Designing a nanobody against Yersinia pestis YscE

The target is the type 3 secretion system chaperone YscE: MTQLEEQLHNVETVRSITMQLEMALTKLKKDMMRGGDAKQYQVWQRESKALESAIAIIHYVAGDLK

The starting nanobody, numbered sequentially along its chain: QVQLQESGGGLVQPGGSLRLSCAASGFTIDNAIFSWVRQAPGEGREWVSSIFVSSGNTYYDDSVKGRFTIARDNVKNTLYLLMDSLKSDDTAVYYCTTDGVPILGGDGDEVWGQGTQVTVSS

Predicted structure:
């Protein structure tokens, strides 16, 4: 087993985590479009910003690995 | 600030095809999330599709999966929605929207276009 195989595994892991976060964010956007009150929109904003930040951090880290 | 303008809507017969465009102007956002959202008369807004710029990954609502394709032209800074096999249920005003990325200085506020009308009618 080589370092190339370990690097490919790390890339696949980053891709998988990225997709999970993106799917969670799209589900959140979809749910909030179906309706909500002001409290639900505040929660939605916090959760969406947290997910967006996590995605940006992972993209930044993956850019450093390349 | 990013500004969005949709175009390409129109009247089409069931089974027909359309390509919607969304031109982004202002700053280029490399970590943006672009989405298509539609709203039929008297209905709430319905998420249709999203593309994540950083990953290139695309996501679709089940009602349009297999019929619609979201795409981005990085050179032209333009978002597309390719709509095939159109049905009367697809009749709506289609909006493109984007969110900035807060950690890179984006404000996190949604930016919306003005919308383009798609009418599917025999």

Nothing here has been measured in a lab: every structure and every effect on binding is a computed prediction.

1. The first mutant combines I33M in CDR1 with Y59E in CDR2. Binder Ile33 grazes target Leu25, while Tyr59 hydrogen-bonds to target Glu22 and rests against Met23 and Thr26. This variant is predicted to bind less avidly than the starting design, which remains the running best. The new methionine meets target Leu25 and Lys29, but Glu59 loses the hydrogen bond and may be repelled by the equally negative Glu22.

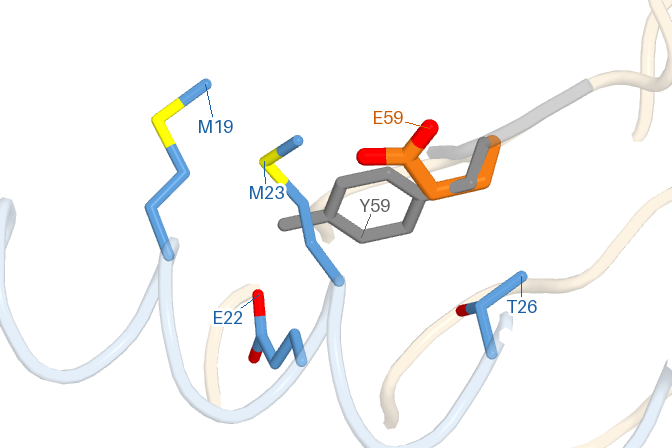
Y59E, with the old side chain in gray, the new in orange, and target Met19, Glu22, Met23 and Thr26 in blue. Throughout, dashed lines are the polar contacts of just the one model drawn; the text counts only contacts that most of the models share.

2. N57H and D99H replace Asn57, which hydrogen-bonds to target Glu22, and CDR3's Asp99, which forms a salt bridge with target Lys29. Where both are made, predicted affinity is preserved, and neither is kept. His57 retains the bond and His99 finds one to target Glu52, perhaps offsetting the lost bridge.

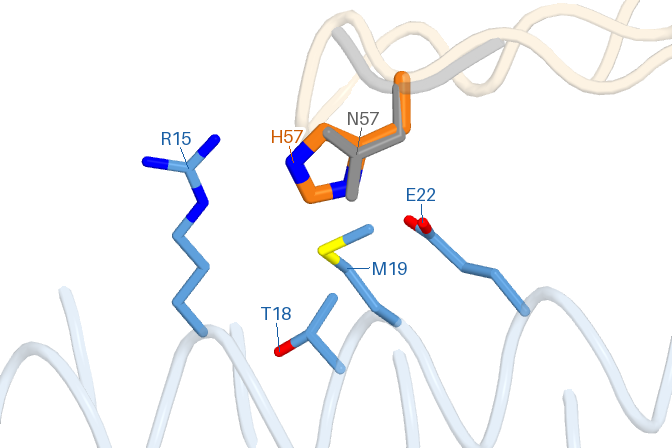
N57H beside target Arg15, Thr18, Met19 and Glu22.

3. S55T and Y59T alter hydrogen-bond partners of target Glu22, while P102H changes a CDR3 residue with no consistent contact. Compared with the running best, this mutant shows a predicted loss of affinity. It cannot be placed reliably on the target, though threonine is plausibly too short to do Tyr59's job.

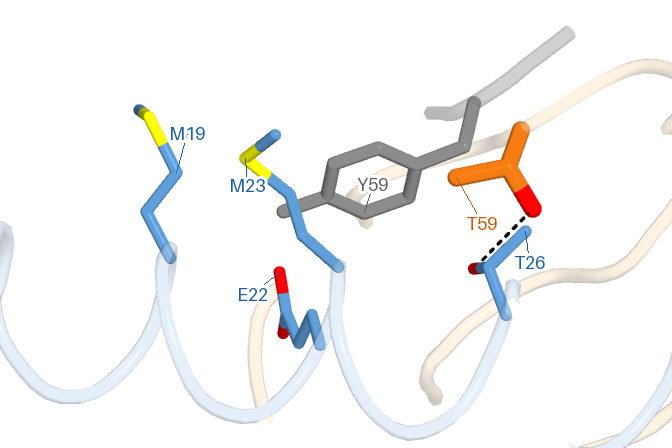
Y59T with target Met19, Glu22, Met23 and Thr26.

4. V101G and E110M both fall in CDR3, where Val101 brushes target Glu52 and Glu110 has no regular partner. The prediction is essentially unaltered binding, so the running best stands. The nanobody shifts and Met110 meets target Met33, while framework Trp47 leaves that residue, apparently an even trade.

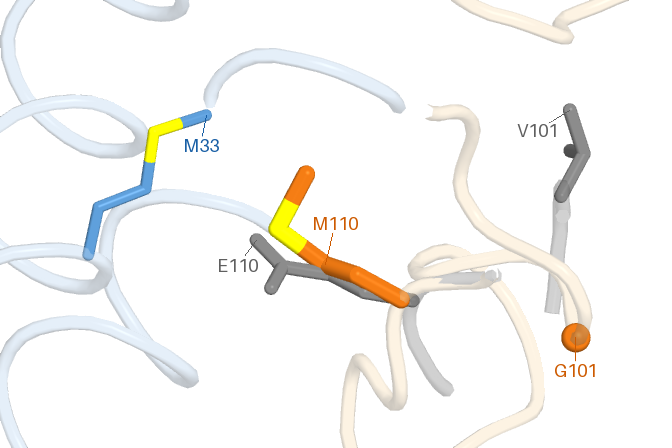
E110M and V101G with target Met33, the old binder overlaid on the new pose.

5. N31Y changes an unengaged CDR1 residue, and S55Q replaces a serine bonded to target Glu22. The variant is expected to bind about as well as the running best and is set aside. Tyr31 finds no partner, while Gln55 gives up the bond and leans on target His59. A new hydrogen bond from binder Ser54 to that histidine may compensate.

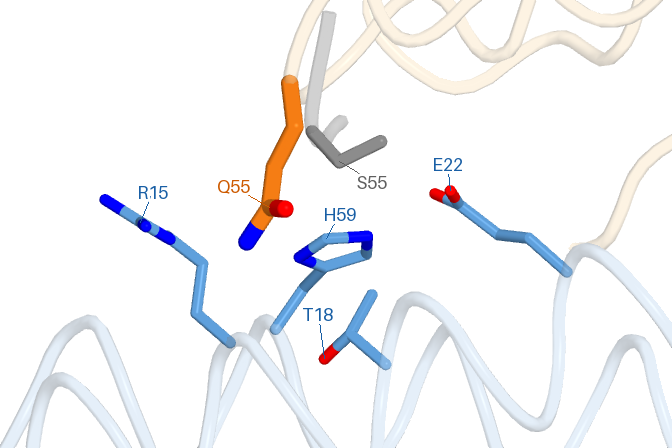
S55Q among target Arg15, Thr18, Glu22 and His59.

6. D30S removes a CDR1 charge with no lasting contact, and D99V removes the one paired with target Lys29. With these replacements, computed affinity falls. Val99 lies against target Glu52 but offers neither a salt bridge nor the hydrogen bond His99 managed, which may explain the drop.

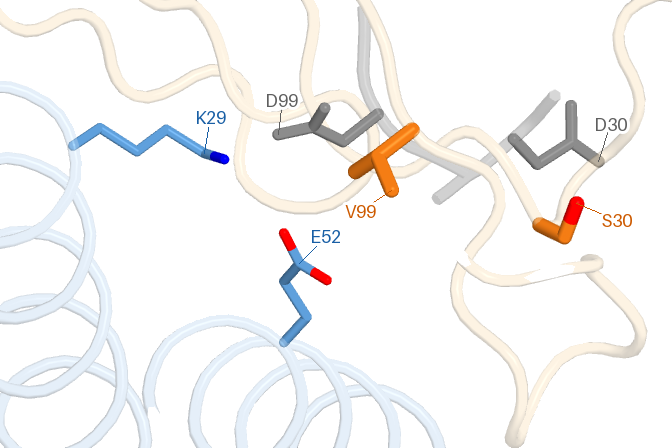
D99V and D30S with target Lys29 and Glu52.

7. S54H and S55Y enlarge neighboring CDR2 serines, which contact target His59 and Glu22 respectively. Against the running best, the mutant shows a slight loss of predicted affinity. His54 stays on the histidine, but Tyr55 swaps its hydrogen bond for contact with target Arg15 and Thr18. The pose shifts, possibly to accommodate the added bulk.

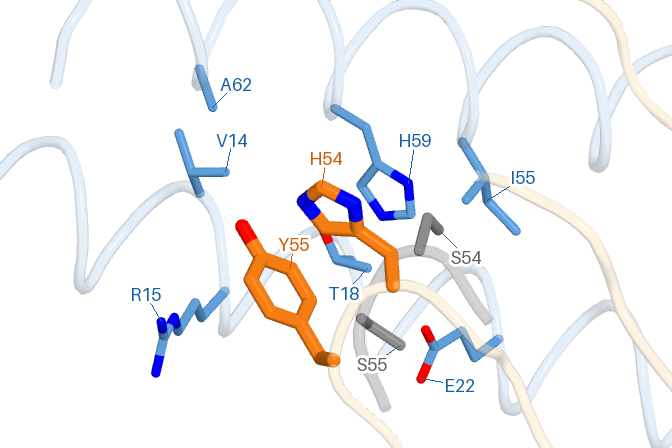
S55Y and S54H with target Arg15, Thr18, Glu22, His59 and their neighbors.

8. S54T modifies the serine touching target His59, and Y59H replaces the tyrosine spanning target Glu22, Met23 and Thr26. Modelled binding is about the same, and the pair is not adopted. Thr54 keeps its contact, and the binder's new histidine still bonds to Glu22 and touches Thr26. A ring that can donate a hydrogen bond seems to suit this position.

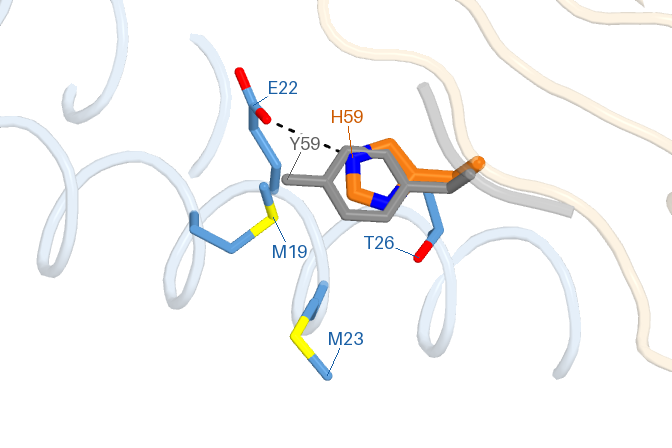
Y59H beside target Met19, Glu22, Met23 and Thr26.

9. D30S and F34L change CDR1 residues that make no stable contact with YscE. This mutant is expected to bind about as avidly as the running best, which stays in place. Neither new side chain engages the target, probably the reason so little changes.

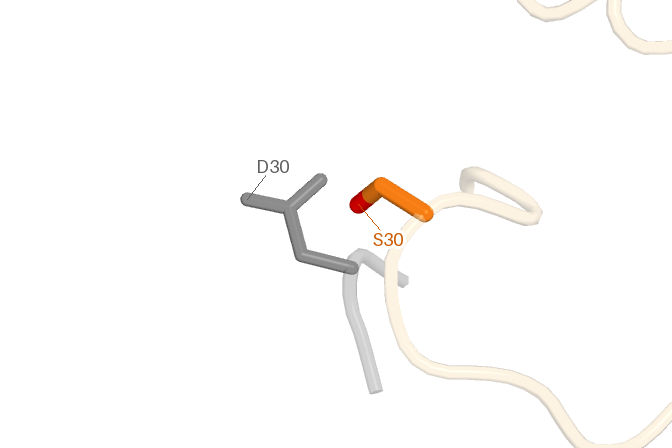
D30S, with no target residue near enough to draw.

10. S54Q and N57W put larger side chains where Ser54 touches target His59 and Asn57 bonds to target Glu22. Where these are made, predicted affinity drops. In a shifted pose, Gln54 makes a backbone hydrogen bond with target Lys66, and Trp57 covers target Arg15, Thr18 and Met19. Losing the Glu22 bond, which His57 preserved, may outweigh these gains.

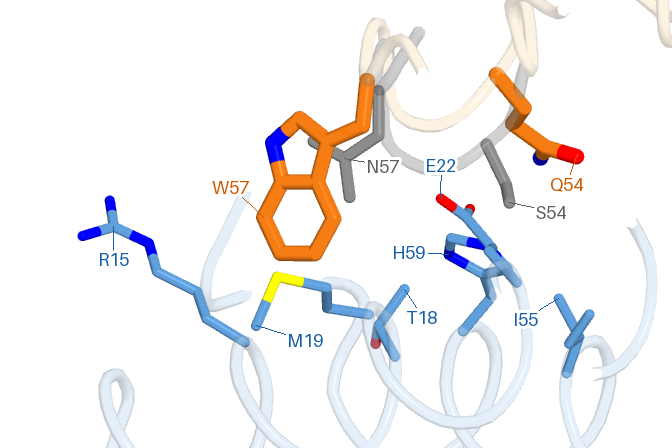
N57W and S54Q with target Arg15, Thr18, Met19, Glu22, Ile55 and His59.

11. I33Y, F52H and Y59K arrive together. Ile33 skims target Leu25, Phe52 lies across target Glu22, Leu25 and Thr26, and Tyr59 bonds to Glu22. Relative to the running best, the mutant shows a large loss of predicted affinity. No dependable binding pose emerges. Replacing both aromatic residues may dismantle the surface that fits this target helix, but no single replacement can be blamed.

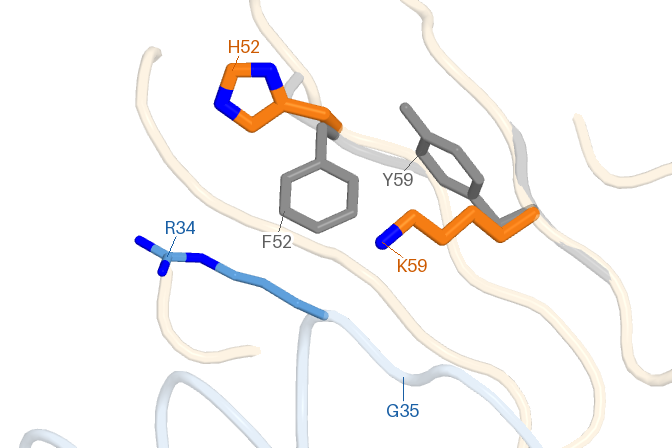
Y59K and F52H with target Arg34 and Gly35, the old binder overlaid on the new pose.

12. G100K and G106D add charges to CDR3, where Gly100 just reaches target Glu52 and Gly106 has no settled contact. The calculation returns roughly unchanged binding, and neither is retained. The new side chains find no partners. Binder Asp107 gains a salt bridge to target Lys49, perhaps balancing lost packing on target Thr26.

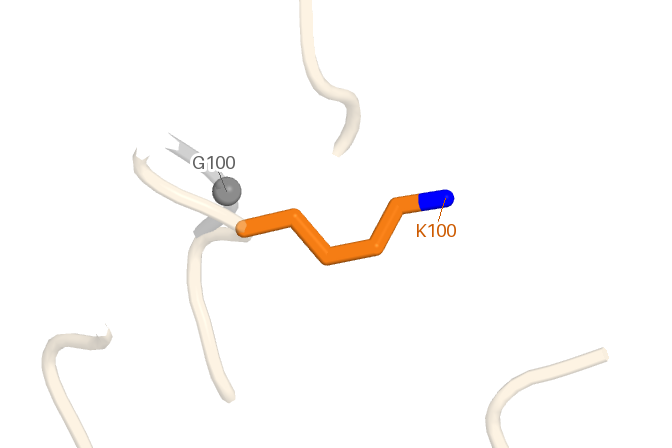
G100K, with no target residue within drawing range.

13. S50G in CDR2 and G100S in CDR3 alter residues that lightly touch target Thr26 and Glu52 respectively. The variant is predicted to bind about as well as the running best, so it goes no further. Both faint contacts disappear, suggesting that they contribute little.

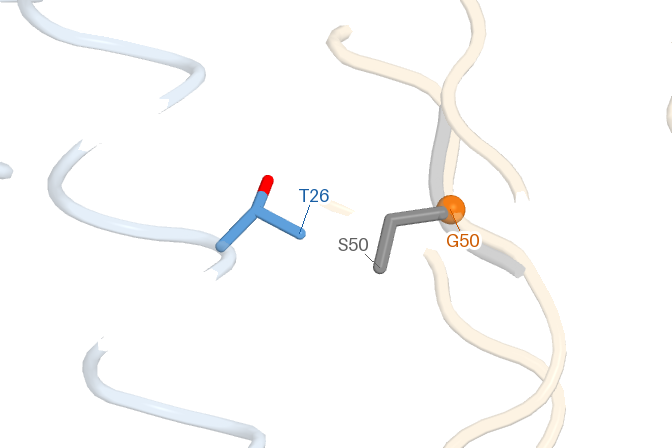
S50G next to target Thr26.

14. G100K returns with P102S, replacing the glycine near target Glu52 and a proline with no regular partner. With this pair, predicted affinity climbs slightly, and the mutant becomes the running best. Lys100 only brushes Glu52, but Ser102 makes a backbone hydrogen bond to target Ser53. Replacing proline frees a backbone NH and loosens the loop, which may allow that bond, although P102S is not tested alone.

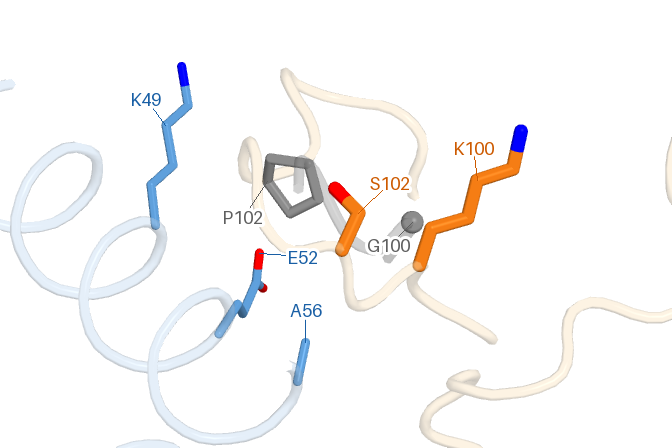
P102S and G100K with target Lys49, Glu52 and Ala56.

15. S54R replaces the serine against target His59, and D107E lengthens a currently unpaired CDR3 acid. Compared with the new running best, the mutant shows no real change in computed affinity and is left behind. Arg54 keeps the histidine contact and Glu107 scarcely reaches target Lys49, so the longer side chains seem to add little.

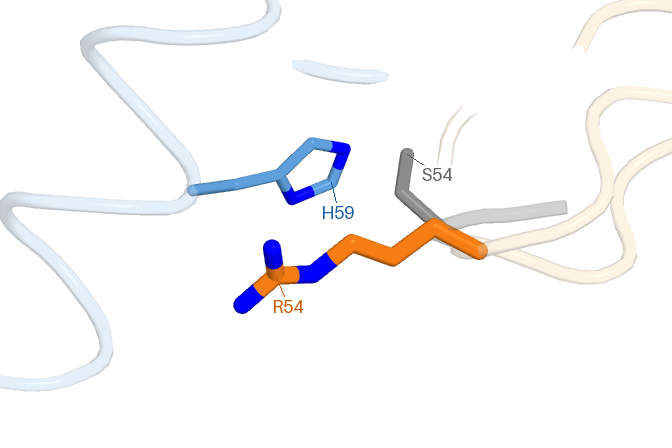
S54R beside target His59.

16. I33R, S54L and L104D span all three CDRs. Ile33 grazes target Leu25 and Lys29, Ser54 touches target His59, and Leu104 skims target Ser53. The prediction is improved binding, and all three join the running best. Arg33 hydrogen-bonds to the Leu25 backbone and lies along Lys29 despite their like charges. Leu54 rests on His59, Asp104 has no fixed partner, and binder Glu110 gains a salt bridge to Lys29. The new polar links or leucine's nonpolar surface could be responsible, but their effects cannot be separated.

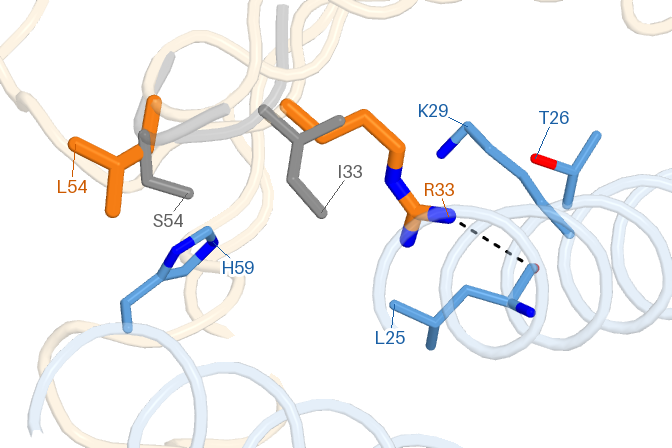
I33R and S54L with target Leu25, Thr26, Lys29 and His59.

17. D99V is now paired with V101I. Asp99 bridges to target Lys29 but sits near the target's negative Glu52, while Val101 only grazes target Leu25, Glu52 and Ile55. This variant is expected to bind slightly more avidly than the running best, and takes its place. Ile101 settles against target Glu52, Ile55 and Ala56, Val99 brushes Glu52, and binder Ile103 gains a backbone hydrogen bond to target Ser53. Unlike in mutant 6, binder Glu110 already pairs with Lys29, which may make Asp99 dispensable.

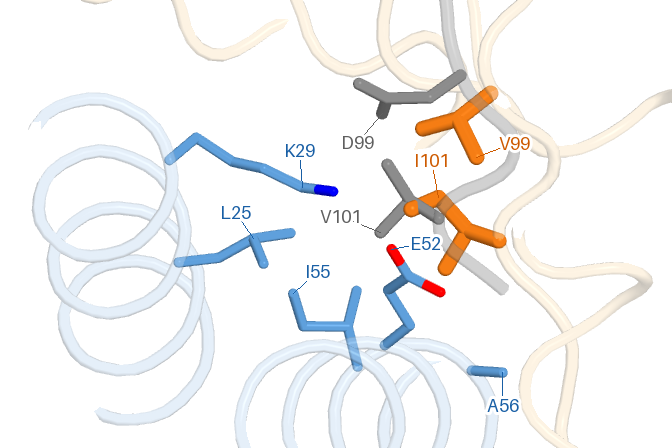
V101I and D99V with target Leu25, Lys29, Glu52, Ile55 and Ala56.

18. D30S and F34L, at unengaged CDR1 positions, accompany G108P, at a CDR3 glycine that just reaches target Lys49. Where these are made, modelled affinity falls, and the running best holds. Pro108 keeps the faint contact, but binder Ile103 loses its bond to target Ser53. Since the CDR1 pair is tolerated in the starting design, proline's constraint on the loop is the likelier cause.

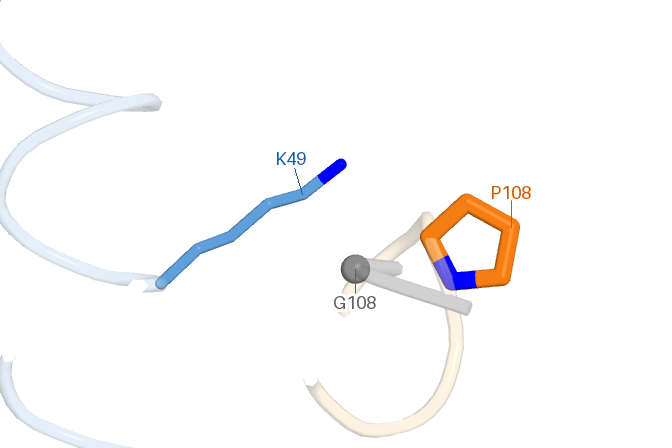
G108P near target Lys49.

The best design overall is mutant 17, carrying I33R, S54L, D99V, G100K, V101I, P102S and L104D. It is predicted to bind far better than the start, with moderate confidence in the modelled interface.

Its sequence: QVQLQESGGGLVQPGGSLRLSCAASGFTIDNARFSWVRQAPGEGREWVSSIFVLSGNTYYDDSVKGRFTIARDNVKNTLYLLMDSLKSDDTAVYYCTTVKISIDGGDGDEVWGQGTQVTVSS

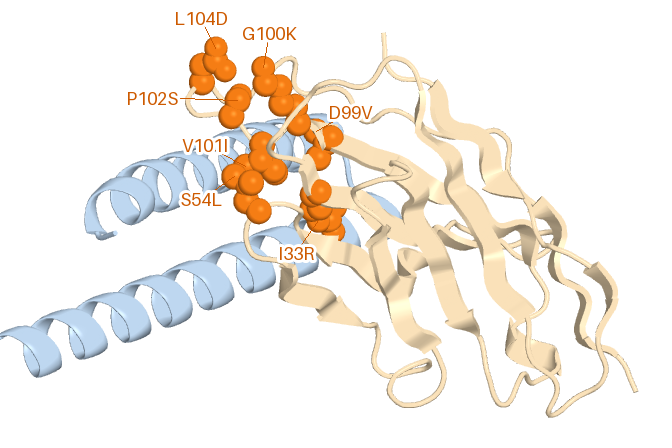
The final complex, with the target pale blue, the binder pale orange, and side chains that differ from the start as orange spheres.

What does YscE want from a binder? The predictions favor hydrogen-bond donors around target Glu22, supplied by binder Ser55, Asn57 and Tyr59, with Phe52 lying alongside. Histidine is tolerated at 57 or 59, and glutamine at 55. In the framework, Val37 and Trp47 cover target Met33, and Asp61 pairs with target Lys30, though none of these is tested by replacement.

The predictions also favor an acidic partner for target Lys29, here Glu110, and nonpolar Ile101 and Ile103 against target Ile55, Ala56 and Ile57, with the CDR3 backbone bonding to target Ser53. Binder Arg33, Leu54 and Ser102 belong to favored combinations, without individual proof of benefit.

The binder changes to avoid, each judged alongside other replacements, are a charged or short side chain at 59, bulky aromatics at 55 or 57, replacing Phe52 and Tyr59 together, valine at 99 with no other acid for target Lys29, and proline at 108.